# Editing a minibinder against a LysR family regulator

The target is a LysR family transcriptional regulator from Pseudomonadota, possibly just one domain of it: MDASAPLTAVVAFVHVAEHASFTRAADALGVSTSALSQSVRALEARMGVRLLQRTTRRVGLTEHGARFLLRVRGGLDQIDQAFAELDSARSVPA

The starting design is an 89-residue minibinder: SDDDDEEILLYMAFLLYMLTRIFRKVAKFRRKKIRRKLLKAIAKILKKALKKLKKMLKKYPKGSKAARRIRKQYRQIKRLYNKVMKALG

Predicted structure:
């Protein structure tokens, strides 16, 4: 179907993790809470691991979730650095 | 249907998040020709997203929850689009 579906779920997860709230994350993204929750659940199911703890009144990270968030943030930083490196390479005379 | 539209809104949220990050880096490129080419590409993607959201909005009653969500994304994407166009000069 949509090749970007896993990536949209990753961004959904990042927002839920950063807000510690499905409601606040859904509001920030302009989507329904049910759609956001379903997207994260689909990601967890696809990967076979839980990323979020939804025990009662709190949304928190599992150990897998914390490591995954760190890796995703690191990957985004690497993309940022790639753009910076490309810009520097073109500015240096041959 | 409504489920398909929710998937589109999730994709639009992802698109906005990623293009905002890319814009922040590209806007500061010192090489003007490359910077302008990339900014134009970003603007084209954002313009397509705005057109899609405007079409989707017509499907829903004014004041519905779906219409409010679509308008929120439209405003967010429009804001980035305006910043990109300003950076293009």
């Amino acid at each position: 179907m949509d090749a970007s579906a896993p990536l949209t779920a990753v961004v959904a997860f990042v927002h839920v993790a950063e807000h510690a709230s499905f409601t606040r994350a859904a509001d920030a993204l302009g989507v329904s809470t049910s759609a956001l929750s379903q997207s994260v659940r689909a990601l967890e199911a696809r990967m076979g691991v839980r990323l979020l703890q939804r025990t009662t009144r709190r949304v928190g990270l599992t150990e897998h979730g914390a490591r995954f968030l760190l890796r995703v943030r690191g990957g985004l930083d690497q993309i940022d650095q790639a753009f910076a490196e490309l810009d520097s390479a073109r500015s240096v005379p041959a | 249907s409504d489920d398909d539209d929710e998937e589109i809104l999730l994709y639009m949220a992802f698109l906005l998040y990623m293009l905002t990050r890319i814009f922040r880096k590209v806007a500061k490129f010192r090489r003007k020709k490359i910077r302008r080419k990339l900014l134009k590409a970003i603007a084209k993607i954002l313009k397509k997203a705005l057109k899609k959201l405007k079409k989707m909005l017509k499907k829903y009653p004014k004041g519905s929850k779906a219409a409010r969500r679509i308008r929120k994304q439209y405003r967010q994407i429009k804001r980035l689009y305006n910043k990109v166009m300003k950076a293009l000069g």

The site is mostly helical. The binder's first helix lies across hydrophobic target residues, including L7, V11, L29, L76 and F83, and passes the acidic D77 and D80. The loop after that helix meets the target near D87 and R90, while the binder's third helix rests against the target stretch from D27 to S32.

Every structure here, and every rise, fall or lack of change in affinity, is computed rather than measured. Each trial edits the working design, meaning the best one so far, and is compared with it.

## Trial 1: F29K

Binder F29, in the loop after the first helix, rests against target F83 and D87. With lysine in its place, predicted affinity decreases. The variant cannot be placed reliably on the target, but a charge complementary to D87 is probably poor compensation for losing a ring beside F83.

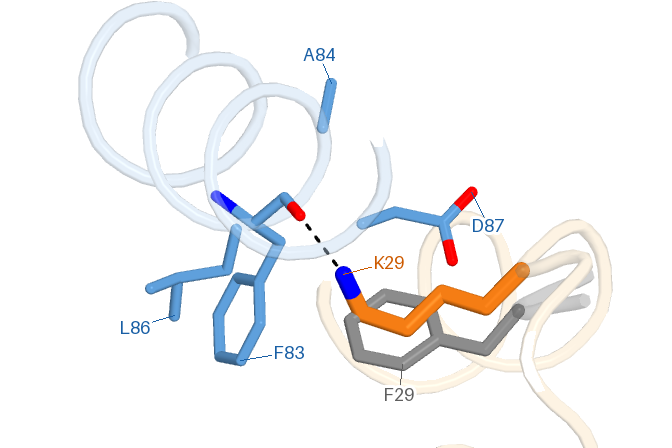
F29K beside target F83, A84, L86 and D87, with the old side chain in gray, the new one in orange and target residues in blue. In every panel, a dashed line is a polar contact in that particular model; some don't hold up in repeat predictions, and the text doesn't count them.

## Trial 2: Q73E

In the binder's third helix, Q73 hydrogen-bonds to the backbone of target L29 and touches G30. Changing it to glutamate decreases predicted affinity and leaves the binding geometry uncertain. Glutamine can donate a hydrogen bond to a backbone carbonyl and charged glutamate cannot, which may explain the loss.

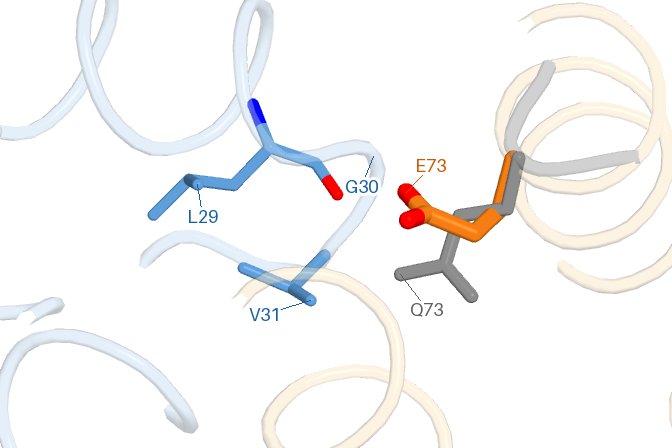
Q73E overlaid on the earlier design's pose, with target L29, G30 and V31.

## Trial 3: E6H

Histidine replaces binder E6, which sits early in the first helix, hydrogen-bonding to target S32 and touching A35. Predicted affinity decreases. No dependable arrangement emerges, though the ring may be a poorer partner for the serine than a flexible, acidic side chain.

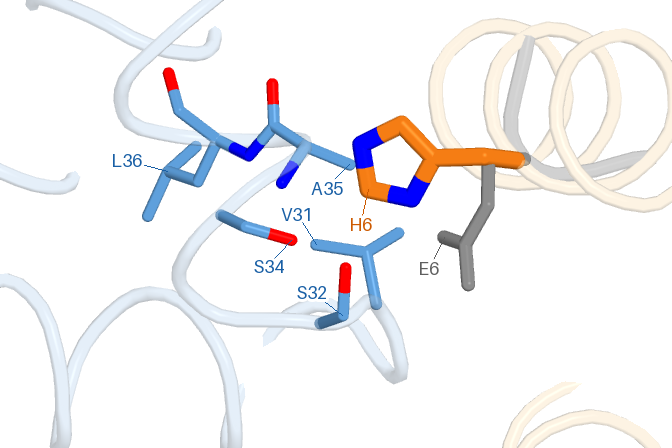
E6H overlaid on the earlier design's pose, near target V31, S32 and A35.

## Trial 4: L10I

One turn along, binder L10 lies against target V31 and A35. Swapping it for isoleucine decreases predicted affinity, and the new contacts are unclear. The residues are equal in size and both hydrophobic, so shape is the likely issue: isoleucine branches closer to the backbone.

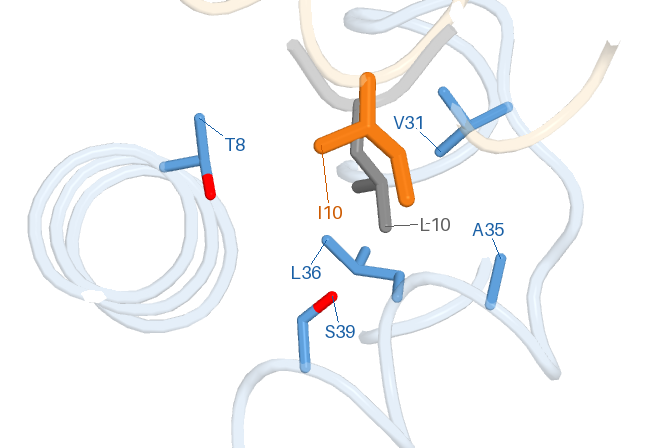
L10I among target T8, V31, A35, L36 and S39.

## Trial 5: R21F

R21, in the binder's first helix, forms salt bridges with target D77 and D80 and leans on L76. When it becomes phenylalanine, predicted affinity decreases. The modelled complex is unreliable, but a ring that might suit L76 has no charge to offer the aspartates.

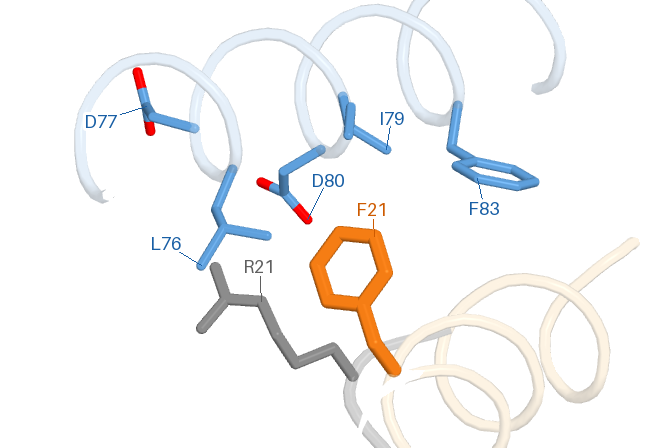
R21F with target L76, D77, I79, D80 and F83.

## Trial 6: R21Q

Glutamine now replaces the same binder arginine, beside target L76, D77 and D80. Predicted affinity decreases, with no clear placement for the variant. Glutamine can hydrogen-bond but is shorter and neutral, suggesting that polarity alone cannot stand in for arginine's reach and charge.

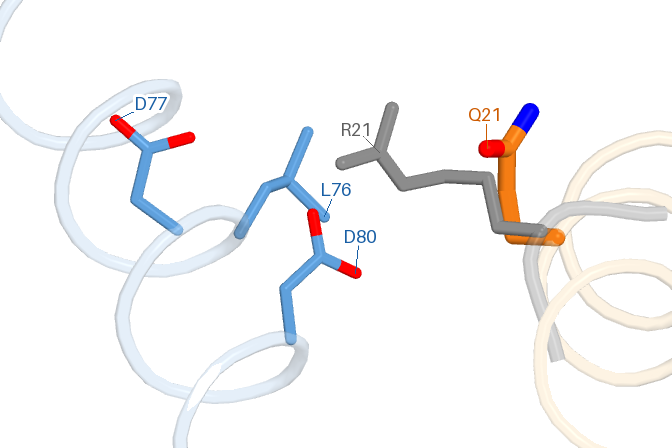
R21Q facing target L76, D77 and D80.

## Trial 7: R31M

Binder loop residue R31 touches target R90, bringing like charges close together. With methionine here, predicted affinity decreases. There is no trustworthy structure for the variant, and the original contacts do not explain why removing an apparent repulsion should hurt.

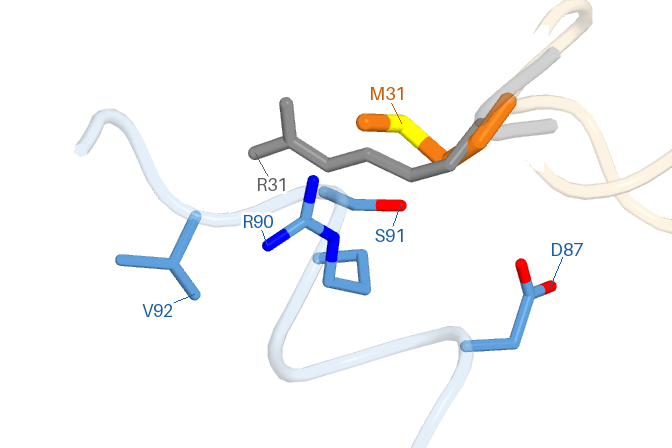
R31M near target D87, R90, S91 and V92.

## Trial 8: R21Y

This edit puts tyrosine in place of binder R21, the neighbor of target L76 and salt-bridge partner of D77 and D80. The result is a decrease in predicted affinity. Tyrosine's contacts are uncertain, but like phenylalanine and glutamine it is uncharged, which points to the lost salt bridges as the shared cause.

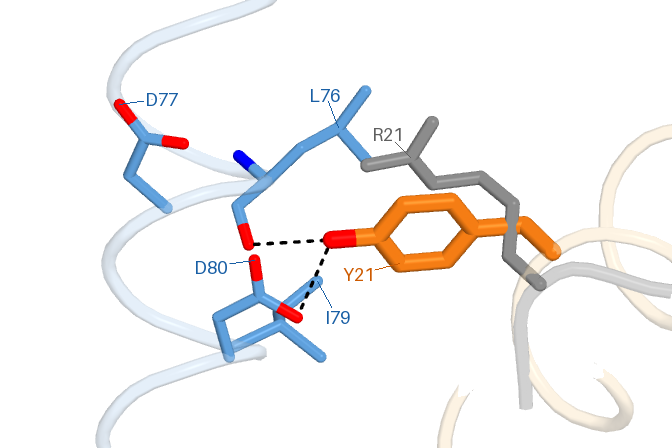
R21Y alongside target L76, D77, I79 and D80.

## Trial 9: E6V

Binder E6, which bonds to target S32 and lies against A35, becomes valine. Predicted affinity decreases, and the binder's position is poorly defined. Valine's side chain cannot hydrogen-bond and is less suited to a helix. Together with the histidine result, this suggests that glutamate's bond to S32 matters.

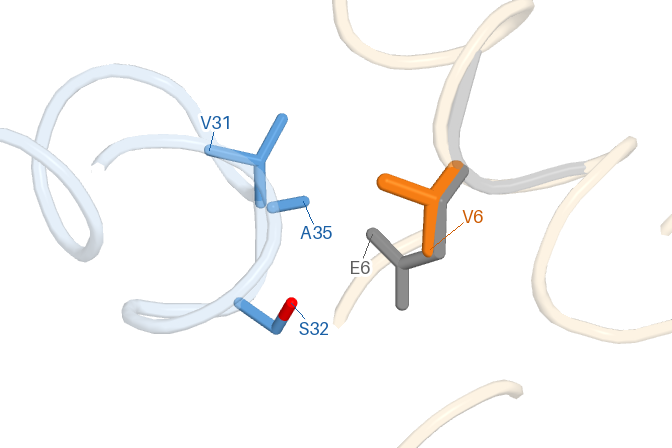
E6V overlaid on the earlier design's pose, with target V31, S32 and A35.

## Trial 10: I34N

I34, in the binder's second helix, has no consistent contact with the target. Replacing it with asparagine decreases predicted affinity and yields no settled complex. Interface contacts do not explain this, though a small polar residue might disturb the binder's own packing.

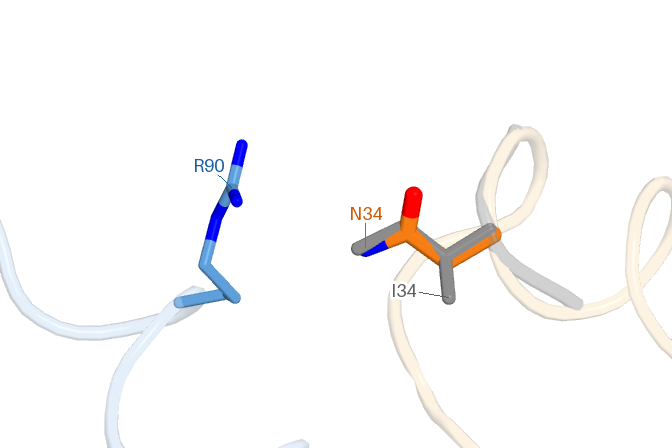
I34N overlaid on the earlier design's pose, with target R90.

## Trial 11: I34L

The same binder isoleucine, without a regular partner on the target, now becomes leucine. Predicted affinity increases, and I34L enters the working design.

L34 makes no lasting target contact at this stage either, while binder R31 stops pressing against target R90. The effect may be indirect. Leucine keeps the hydrophobic bulk that asparagine lacks and favors a helix more than isoleucine does, so it could help position the neighboring loop.

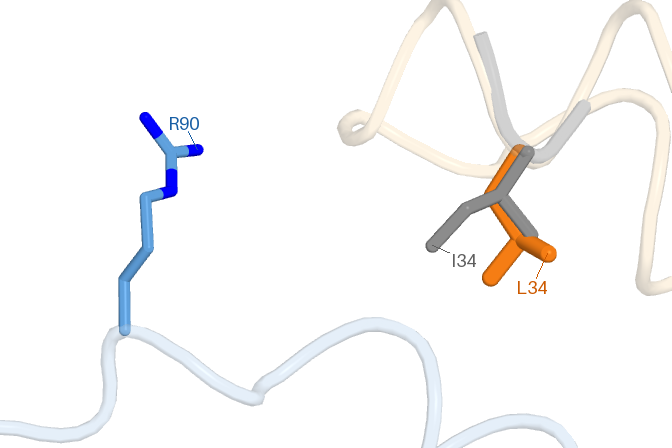
I34L shown with target R90.

## Trial 12: Q76W

Q76, in the binder's third helix, hydrogen-bonds to the backbone of target A28. With tryptophan there, predicted affinity increases sharply, and Q76W joins I34L in the working design.

The original hydrogen bond is gone, but the broad ring lies across target A28, L29 and G30. Binder Q73 also gains a hydrogen bond to the backbone of target G30. Glycine leaves its backbone exposed, which probably makes this patch a good seat for a flat aromatic group.

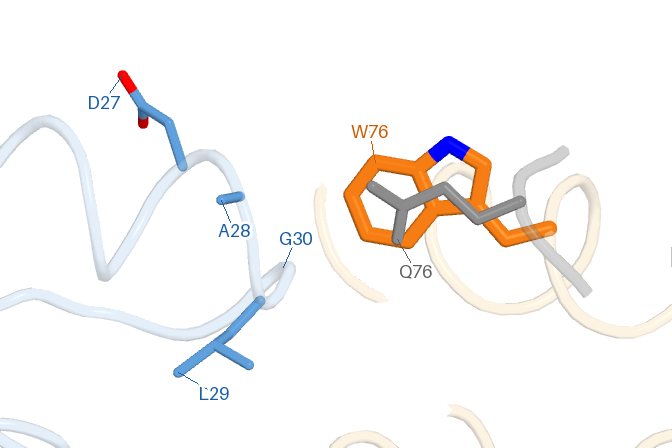
Q76W beside target D27, A28, L29 and G30.

## Trial 13: K25N

Binder K25, late in the first helix, touches target D80. Substituting asparagine leaves predicted affinity about the same, so the edit is not kept.

N25 hydrogen-bonds to D80 and sits against both D80 and F83. Elsewhere, binder L10 picks up target S39, while binder L34 loses a contact with target L86 that the working design has by now acquired. The gains and losses may simply cancel.

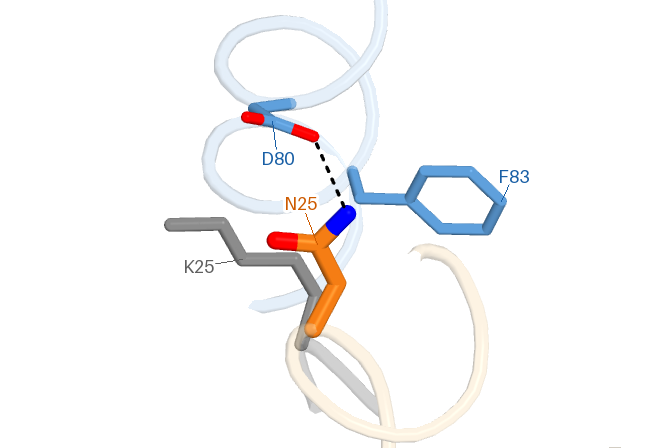
K25N with target D80 and F83.

## Trial 14: F29Y

Tyrosine adds a hydroxyl to binder F29, the loop residue lying on target F83 and D87. Predicted affinity is essentially unchanged, and phenylalanine stays.

Y29 keeps those contacts and adds a hydrogen bond to the backbone of F83. The ring seems to be what counts, perhaps because the new bond only repays the cost of taking the hydroxyl out of water.

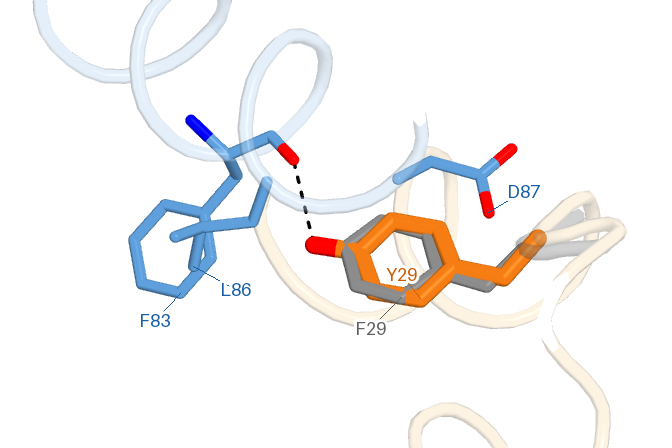
F29Y next to target F83, L86 and D87.

## Trial 15: F29N

Binder F29, still against target F83 and D87, is changed to asparagine. Predicted affinity decreases steeply, and the edit is dropped.

The variant's contacts cannot be read with confidence. Still, tyrosine is tolerated here while lysine and asparagine are not, which suggests that this surface needs a broad aromatic side chain to cover it.

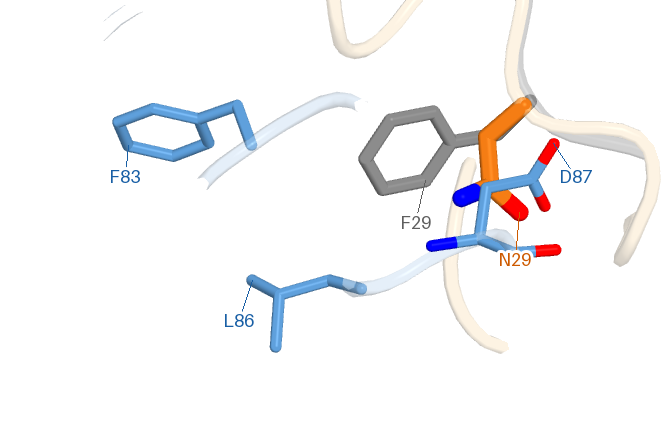
F29N overlaid on the earlier design's pose, with target F83, L86 and D87.

## Trial 16: K25Q

Glutamine takes the place of binder K25, next to target D80. Predicted affinity increases, and the working design takes up K25Q.

Q25 stays against D80 and also touches target F83. Asparagine likewise removes the charge and reaches F83 without a net benefit, so neither feature is the whole explanation. Glutamine's extra length and greater preference for helices may let it make these contacts with less strain.

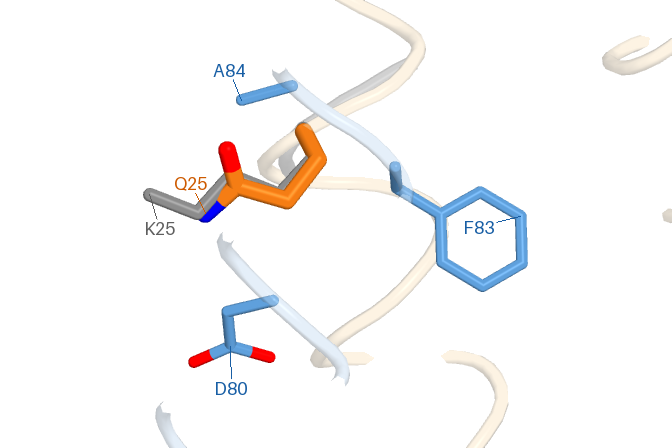
K25Q with target D80, F83 and A84.

## The final design: I34L+Q76W+K25Q

The best design overall has this sequence: SDDDDEEILLYMAFLLYMLTRIFRQVAKFRRKKLRRKLLKAIAKILKKALKKLKKMLKKYPKGSKAARRIRKQYRWIKRLYNKVMKALG

Its predicted affinity is far higher than that of the starting design, and its interface is modelled with confidence. The largest step up comes from Q76W.

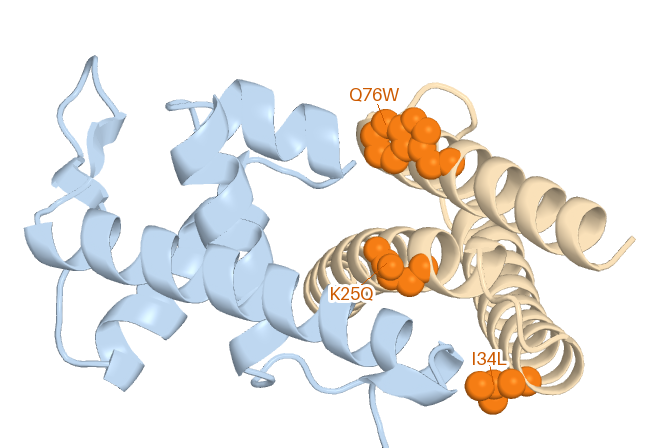
The whole final complex, with the target in pale blue, the binder in pale orange and the side chains changed by I34L+Q76W+K25Q as orange spheres.

## What this target wants from a binder

The predictions favor a helix with a hydrophobic face and well-placed polar groups. Binder L10, A13, F14, Y17, M18 and I22 cover the target's nonpolar surface, although only L10 is tested here, and it is preferred over isoleucine. Binder position 6 does best with glutamate beside target S32, and position 21 with arginine reaching target D77 and D80. At binder position 25, glutamine suits the junction of target D80 and F83.

Aromatic side chains are favored on either side of that helix: phenylalanine or tyrosine at binder position 29 against target F83, and tryptophan at binder position 76 across target A28 to G30. Nearby, binder Q73 supplies a neutral amide for bonding to the target backbone. Leucine is favored at binder position 34, where it ends up touching target L86.

The predictions argue against neutralizing binder R21, replacing E6 with histidine or valine, making position 73 acidic, putting asparagine at 34 or removing the ring at 29. They also favor keeping binder R31 over methionine, despite the nearby target R90. An added hydrogen bond, as with N25 or Y29, is not in itself enough to increase predicted affinity.